# Reading the interface between a minibinder and a DUF2000 protein

The starting design was a helical minibinder of 78 residues that laid its second and third helices against the target, a DUF2000 domain-containing protein from *Mycetocola tolaasinivorans*. All structures and binding effects here were computed rather than measured, and may be mistaken.

Target sequence: MNELNTTKPGDNRVSGARIGFLPEEIRPGEPTRSARLKWVIVVSADLPAGRIANAVACVAAVAGDDVFGMLGEPAVDASGSPHAGLPWAGCSIVVAPADRLASIRARAAARDDVHVADMPTLAQETRVYAEYLEGLSGLEPPAVTYAAVGLVGERKRIDRLVGGLALLG

Starting binder sequence: NSLEDFLELFEDINIEELTSLEAIIRAATRAVIEFMEDVSKNTNGDQSSAIQREAVAILQKLDELEDLIDEQKEEMEQ

Computed backbone of the complex, before any changes:
């Protein structure tokens, strides 16, 4: 049995293809706001731009790997040079204070219909991945702080979680 | 199931009444979020963490209620 390759219903923390577009929903010729799923990355207002950019890249890589149907077809420019596919439905990046970001993550992680990819600030503070893993295992949820939280889910669910937050400007 | 339990409390509820409940739940959600922000600014770390944990639990319940209302409204619009 290969259950590690199949996410059970309600387990969005170890995301495989459970959150994602059905094949018939992949419509790269339509406006991004018509897509059933919305992708938002919430970043910490308390961090400098370089740490924000690093965190966004990390959580975006997770979503690209875990969310089925996220990437569009590769493109070809006028010279015939290929360009890797990009997320066809788009992504909004919004800003929250640290405690609001933590509460958003906690609310999203409790749902079975939202994919969550988060980067605890501890990941940027350790130089060895194993030290990050050990350090995080010693923290209770209220003690965890986040550089970014990426969310994929149905538009009204995401809007409820992140409504009122400003775009990263 | 949770939807059937919720609906049993509101026998003969119509879509206008569901919309009113939705508005109340959204107002409560905003109030809890504002409360959490005030606590964060005015309370020490240990007390703030405990209060934040309880407030998040309340927000999760409000999220569940809004989900149930959305599901019922969708069924009634069928």

On binder helix 2, Thr29 and Ser40 hydrogen-bonded to target Arg160 and Asp99, respectively, and Ile33 rested on target Arg100. Helix 3 ran past target Pro142, Ser103 and Ala110, then presented Asp63, Glu66, Asp67, Asp70 and Glu74 to a basic patch formed by target Arg107, Arg111, Lys156, Arg157 and Arg160.

## The target's arginines and their neighbors

Round 1. Within the binder, the Ile33Asp/Glu66Asn changes increased predicted affinity for the target. Asp33 kept isoleucine's packing against target Arg100 and added a salt bridge, as suits a carboxylate beside an arginine. Asn66 still lay against target Arg160 but gave up its salt bridge, while binder Glu22 formed one with that arginine. The new charge pair at position 33 was a plausible cause, though neither change was tried alone. This design became the running best.

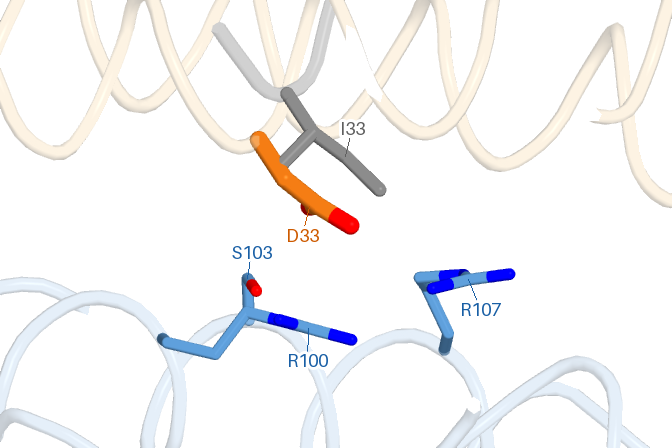
Ile33Asp beside target Arg100, Ser103 and Arg107, with the old side chain in gray, the new one in orange and target residues in blue. Throughout, dashed lines are the polar contacts of just the one model drawn; the text counts only contacts that most of the models share.

Round 2. With Asp63Gln, predicted binding suffered greatly. Binder Asp63, on helix 3, had formed a salt bridge with target Arg107, and the variant could not be placed reliably on the target. Glutamine can hydrogen-bond but is neutral and longer, so charge, reach or both probably mattered. Asp63 stayed.

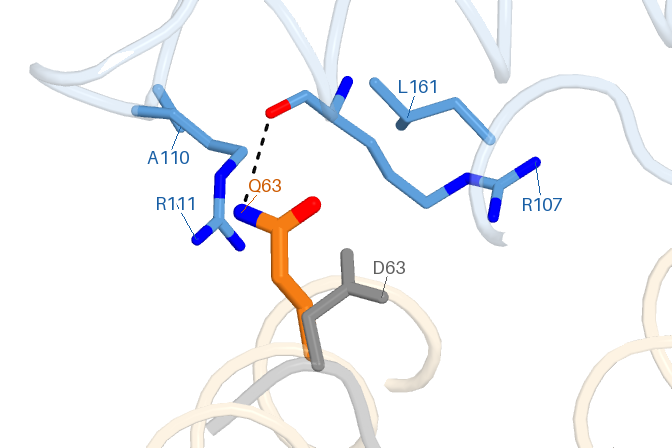
Asp63Gln with target Arg107, Ala110, Arg111 and Leu161.

Round 3. With Asp70Ser installed, the design was predicted to be a far inferior binder. Further along helix 3, Asp70 had paired with target Lys156, Arg157 and Arg160. A small, neutral serine presumably could not hold that cluster of positive charges, and no dependable complex emerged. The change was dropped.

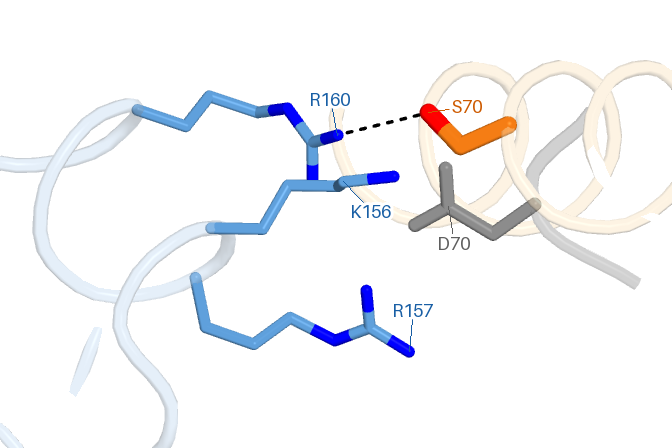
Asp70Ser with target Lys156, Arg157 and Arg160.

Round 4. What Met36Tyr did to this binder was lower its predicted affinity. Both side chains reached from helix 2 to target Ser103, but with tyrosine, binder Asp33 lost its packing against target Arg100, and binder Val56 shifted from target Ser103 to Ala106. The bulky ring may have unsettled its neighbors more than new contacts at target Pro142 could repay. Met36 remained.

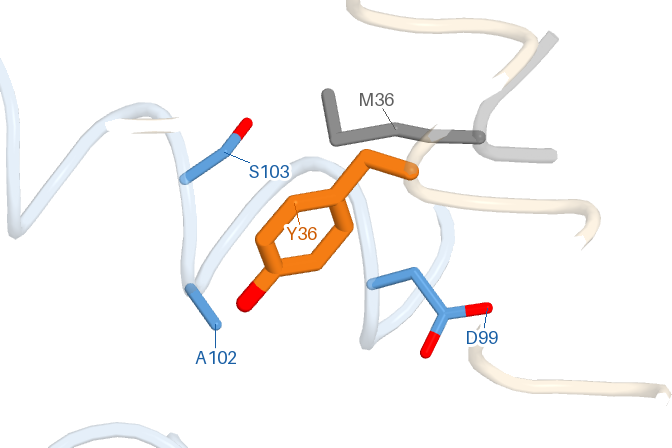
Met36Tyr with target Asp99, Ala102 and Ser103.

Round 5. Consider Asp63Trp, which severely hurt modelled binding. A large, uncharged ring replaced the binder's partner for target Arg107, leaving no credible bound arrangement. Crowding may have added to the loss of charge, although the smaller glutamine had also fared badly. The running best stood.

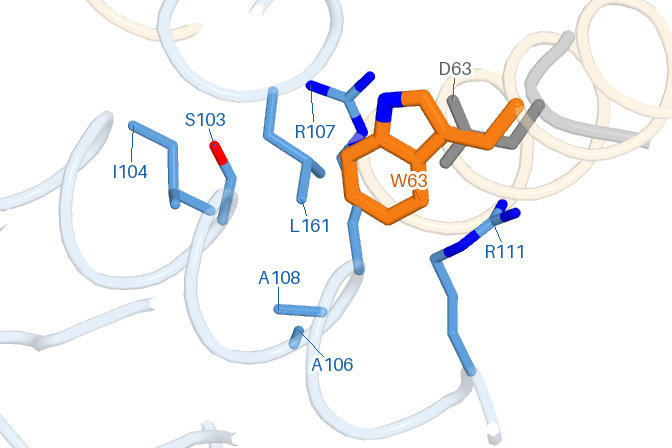
Asp63Trp, laid onto the earlier design's pose, among target residues including Arg107, Arg111 and Leu161.

Round 6. Thr29Gln/Glu37Val/Asp67Gln was computed to be strongly unfavorable against the target. On helix 2, Thr29 had only grazed target Arg107, and Glu37 had made a backbone hydrogen bond to target Asp99. On helix 3, Asp67 had bridged target Arg111 and Arg157. Losing that charge was a likely cause, but with simultaneous changes and no trustworthy pose, blame could not be assigned. None was kept.

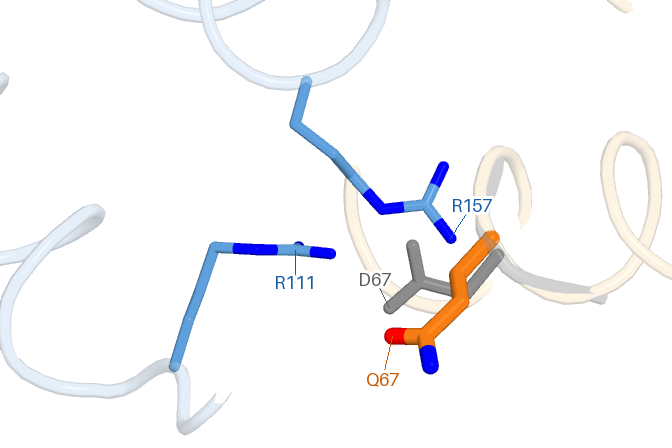
Asp67Gln, laid onto the earlier design's pose, with target Arg111 and Arg157.

## Along the target helix from Asp99 to Ala110

Round 7. Within the binder, the Gln52Phe change increased predicted affinity. Gln52, on helix 3, had scarcely reached target Asp99, whereas phenylalanine settled against target Ala102, Ser103 and Pro142. Small side chains and a proline offer a good seat for an aromatic ring, and covering that surface probably explained the gain. Binder Ser49 and Val56 also picked up packing against target Pro142 and Ala106, respectively. Phe52 joined the running best.

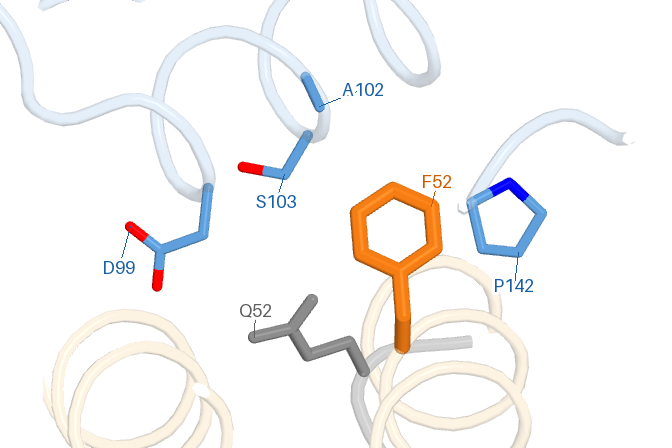
Gln52Phe with target Asp99, Ala102, Ser103 and Pro142.

Round 8. As for Met36Leu/Val56Ile/Gln60Asn, predicted binding suffered. Leu36 only brushed target Ser103, where methionine had packed, and Ile56 met the same target Ser103 and Ala106 as valine. Asn60 kept faint contact with target Arg107 and Ala110 but no longer reached Ala106, and binder Arg53 lost its packing with target Pro142. The fit seemed looser, though no single change could be blamed. The set was discarded.

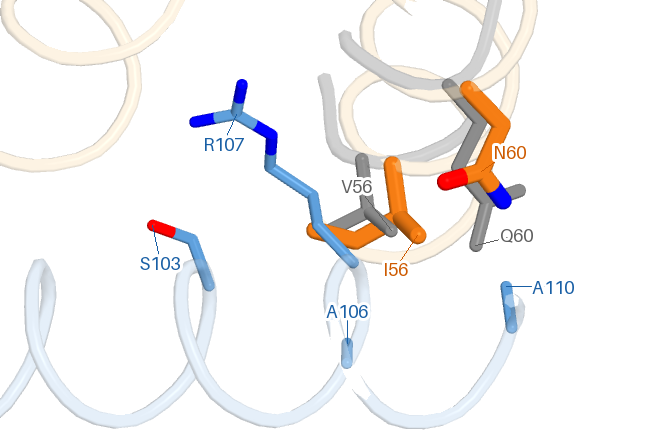
Val56Ile/Gln60Asn with target Ser103, Ala106, Arg107 and Ala110.

Round 9. With Arg26Ala/Glu37His/Gln60Ile installed, the design was predicted to be a superior binder. His37 packed against and hydrogen-bonded to target Asp99, as Glu37 had, but also reached target Pro97 and removed an acid from beside an acid. Ile60 turned glutamine's glancing contacts into packing against target Arg107 and Ala110. Position 26 made no lasting contact either way, though removing its positive charge may have eased repulsion from the basic patch. The credit could not be divided, and all three were carried forward.

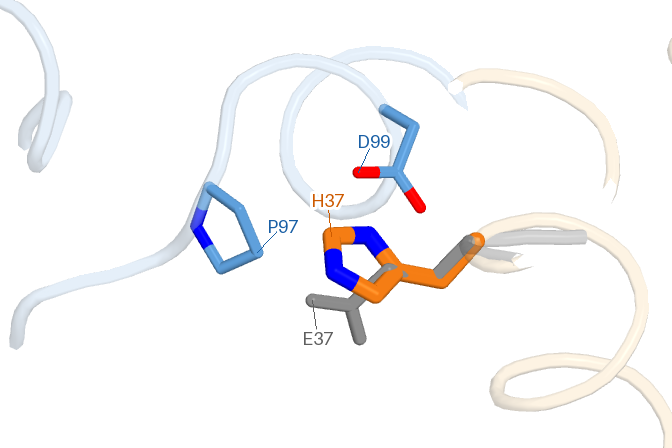
Glu37His with target Pro97 and Asp99.

Round 10. What Met36Leu did alone was leave predicted affinity about unchanged. Methionine's packing against target Ser103 gave way to light contact with target Asp99 and Ser103. That packing therefore seemed dispensable, which pointed toward Ile56 or Asn60 in round 8, although the background had since changed. The running best kept methionine.

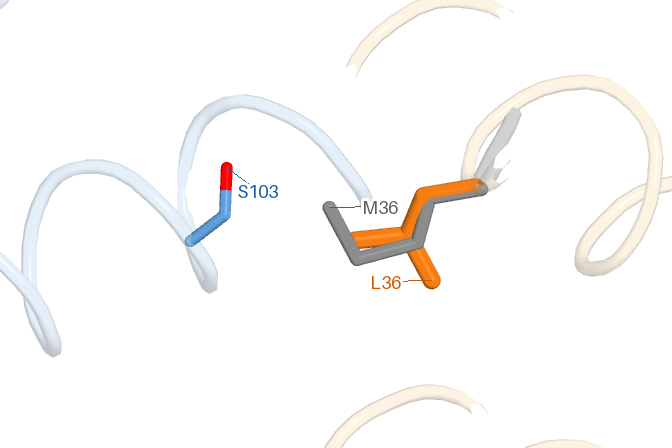
Met36Leu beside target Ser103.

## Outlying positions, the proline loop and the basic patch

Round 11. Take Ser2Thr, which made no appreciable difference to modelled binding. At this helix 1 position, neither residue held any steady contact with the target, so the extra methyl group presumably had nothing to act on. It was not adopted.

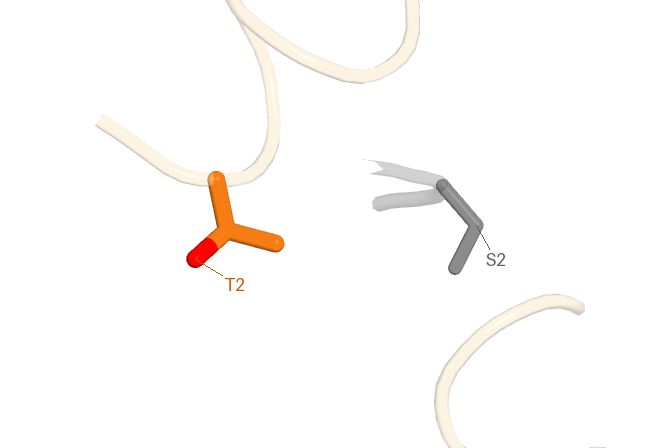
Ser2Thr, with the old binder laid onto the new pose and no target residue near enough to draw.

Round 12. Phe52Trp/Asn66Tyr was computed to be unfavorable against the target. Trp52 kept target Ala102 and Pro142 and reached Ala106 and Pro141, but left Ser103. Tyr66 lay against target Arg160 as asparagine had, yet that arginine exchanged its salt bridges with binder Glu22 and Asp70 for bonds to Thr29 and Asp63. Either larger ring might have disturbed the fit, and both were set aside.

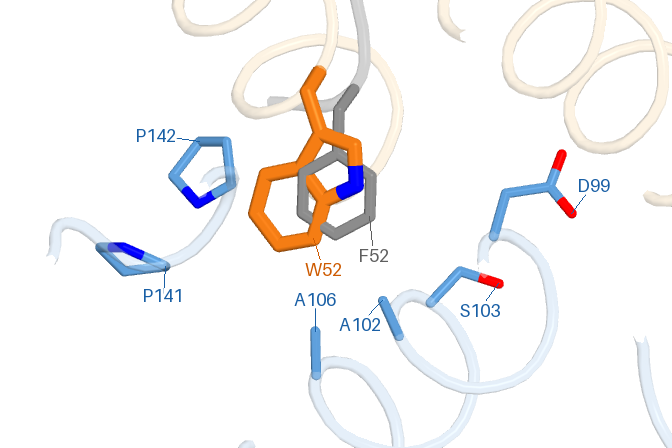
Phe52Trp among target residues including Ala102, Ser103, Ala106, Pro141 and Pro142.

Round 13. Within the binder, Asp33Glu/Leu59Tyr/Asp70Ser sharply decreased predicted affinity. The changes lengthened the acid paired with target Arg100, enlarged the side chain resting on target Arg107, and removed the charge facing target Lys156, Arg157 and Arg160. The variant had no reliable placement. Asp70Ser alone had been very damaging and might have sufficed here, so little could be learned about its companions. The running best stood.

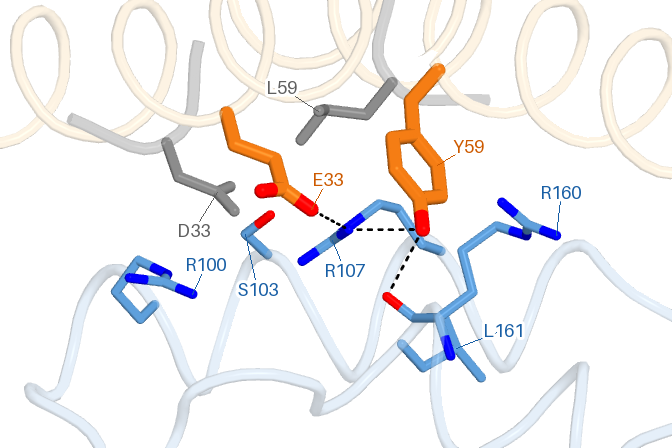
Asp33Glu/Leu59Tyr with target Arg100, Ser103, Arg107, Arg160 and Leu161.

Round 14. In the case of Asn14Ser/Met36Leu/Glu64Ala, predicted binding was essentially unaffected. Binder positions 14, in a loop, and 64, on helix 3, did not engage the target before or after, and Leu36 again loosened the contact with target Ser103. Unlike its neighbor Asp63, Glu64 had no target partner and appeared expendable. Nothing was carried forward.

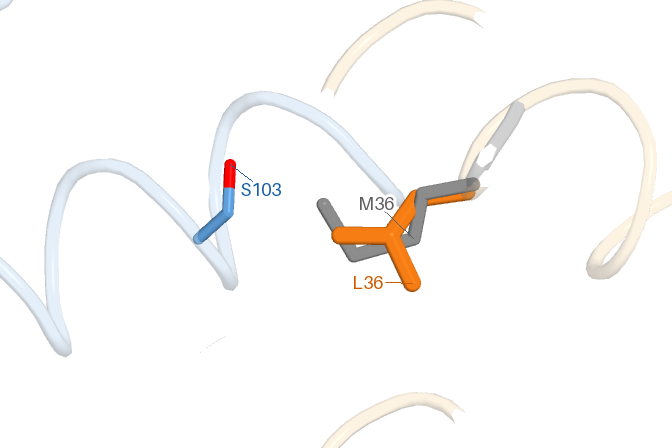
Met36Leu with target Ser103.

Round 15. With Met36Leu/Arg53Asn/Ile60Leu installed, the design was predicted to be a roughly equivalent binder. Leu60 covered target Arg107 and Ala110 as isoleucine had, suggesting that either aliphatic shape served. Asn53 and Leu36 merely skimmed target Pro142 and Ser103, respectively, where their predecessors had packed, at no evident net cost. The running best was retained.

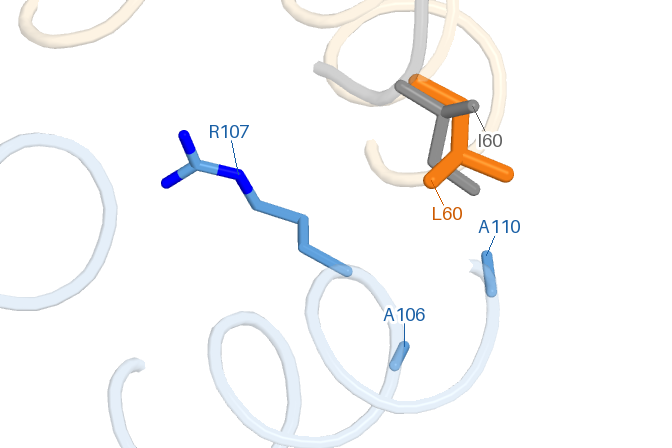
Ile60Leu with target Ala106, Arg107 and Ala110.

Round 16. What Met36Leu/Gln47Ile/Glu54Ser did was raise predicted affinity. In a binder loop, Ile47 came lightly against target Asp99 and Pro142, where glutamine had made no steady contact. Leu36 again only brushed the target, and position 54 on helix 3 stayed out of contact. Binder Phe52 gained target Pro141, while Ser49 and Arg53 lost their packing with Pro142. The ring may have become better seated, but these contacts did not clearly explain the gain. Leucine alone had been neutral, implicating the other changes or the combination. All three entered the running best.

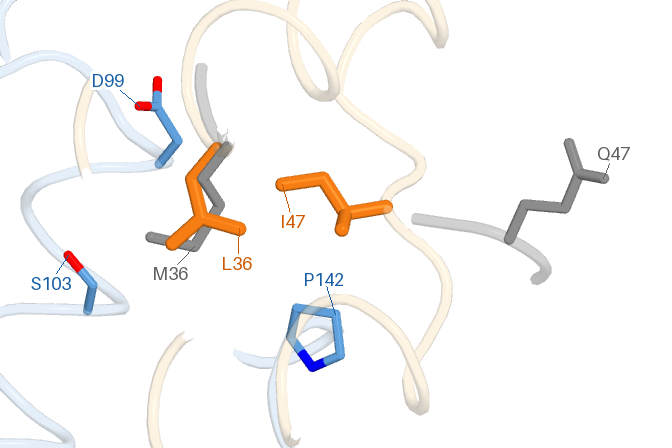
Met36Leu/Gln47Ile with target Asp99, Ser103 and Pro142.

Round 17. Consider Phe52Gln/Asp63Glu/Asn66Tyr, which greatly hurt modelled binding. It removed the ring covering target Ala102, Ser103, Ala106, Pro141 and Pro142, lengthened the acid paired with target Arg107, and added bulk beside target Arg160. No convincing complex resulted. Undoing Phe52 probably contributed, but the round could not show whether glutamate alone would serve at position 63. The changes were dropped.

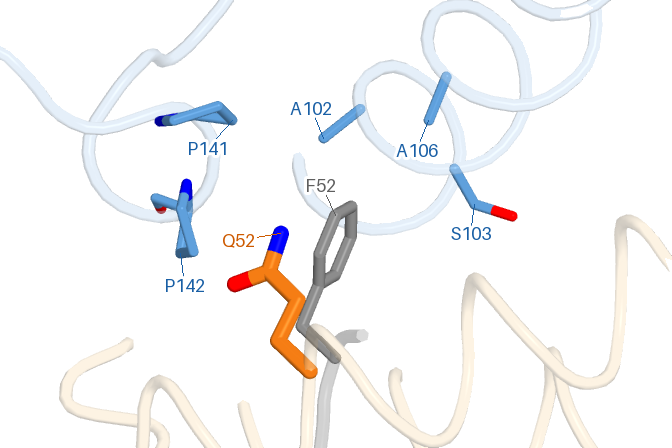
Phe52Gln with target Ala102, Ser103, Ala106, Pro141 and Pro142.

## The interface as a whole

The best design came from round 16 and was predicted to bind far better than the start, with a confidently modelled interface. It carried Arg26Ala/Ile33Asp/Met36Leu/Glu37His/Gln47Ile/Gln52Phe/Glu54Ser/Gln60Ile/Glu66Asn.

Final binder sequence: NSLEDFLELFEDINIEELTSLEAIIAAATRAVDEFLHDVSKNTNGDISSAIFRSAVAILIKLDELNDLIDEQKEEMEQ

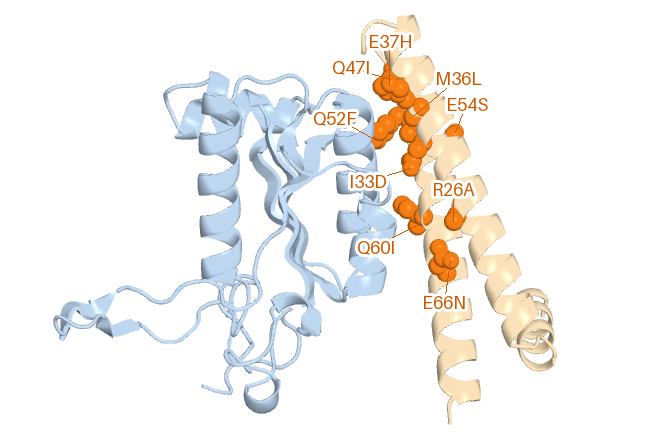
The whole final complex, with the target pale blue, the binder pale orange and side chains that differ from the start as orange spheres.

Above all, the predictions favored aspartates facing the target's basic residues. The evidence was firmest for binder Asp63 against target Arg107, and Asp70 against target Lys156, Arg157 and Arg160. Combined changes also supported Asp67 against target Arg111 and Arg157, and Asp33 against target Arg100.

Beside those charges, the predictions favored phenylalanine at binder position 52, between the target helix and its proline loop. With less direct support, they favored histidine at 37 near target Pro97 and Asp99, isoleucine or leucine at 60 over target Arg107 and Ala110, and keeping Val56, Leu59 and Asn66. They argued against neutralizing the paired aspartates, against tyrosine at 36, and against enlarging positions 52 and 66 together.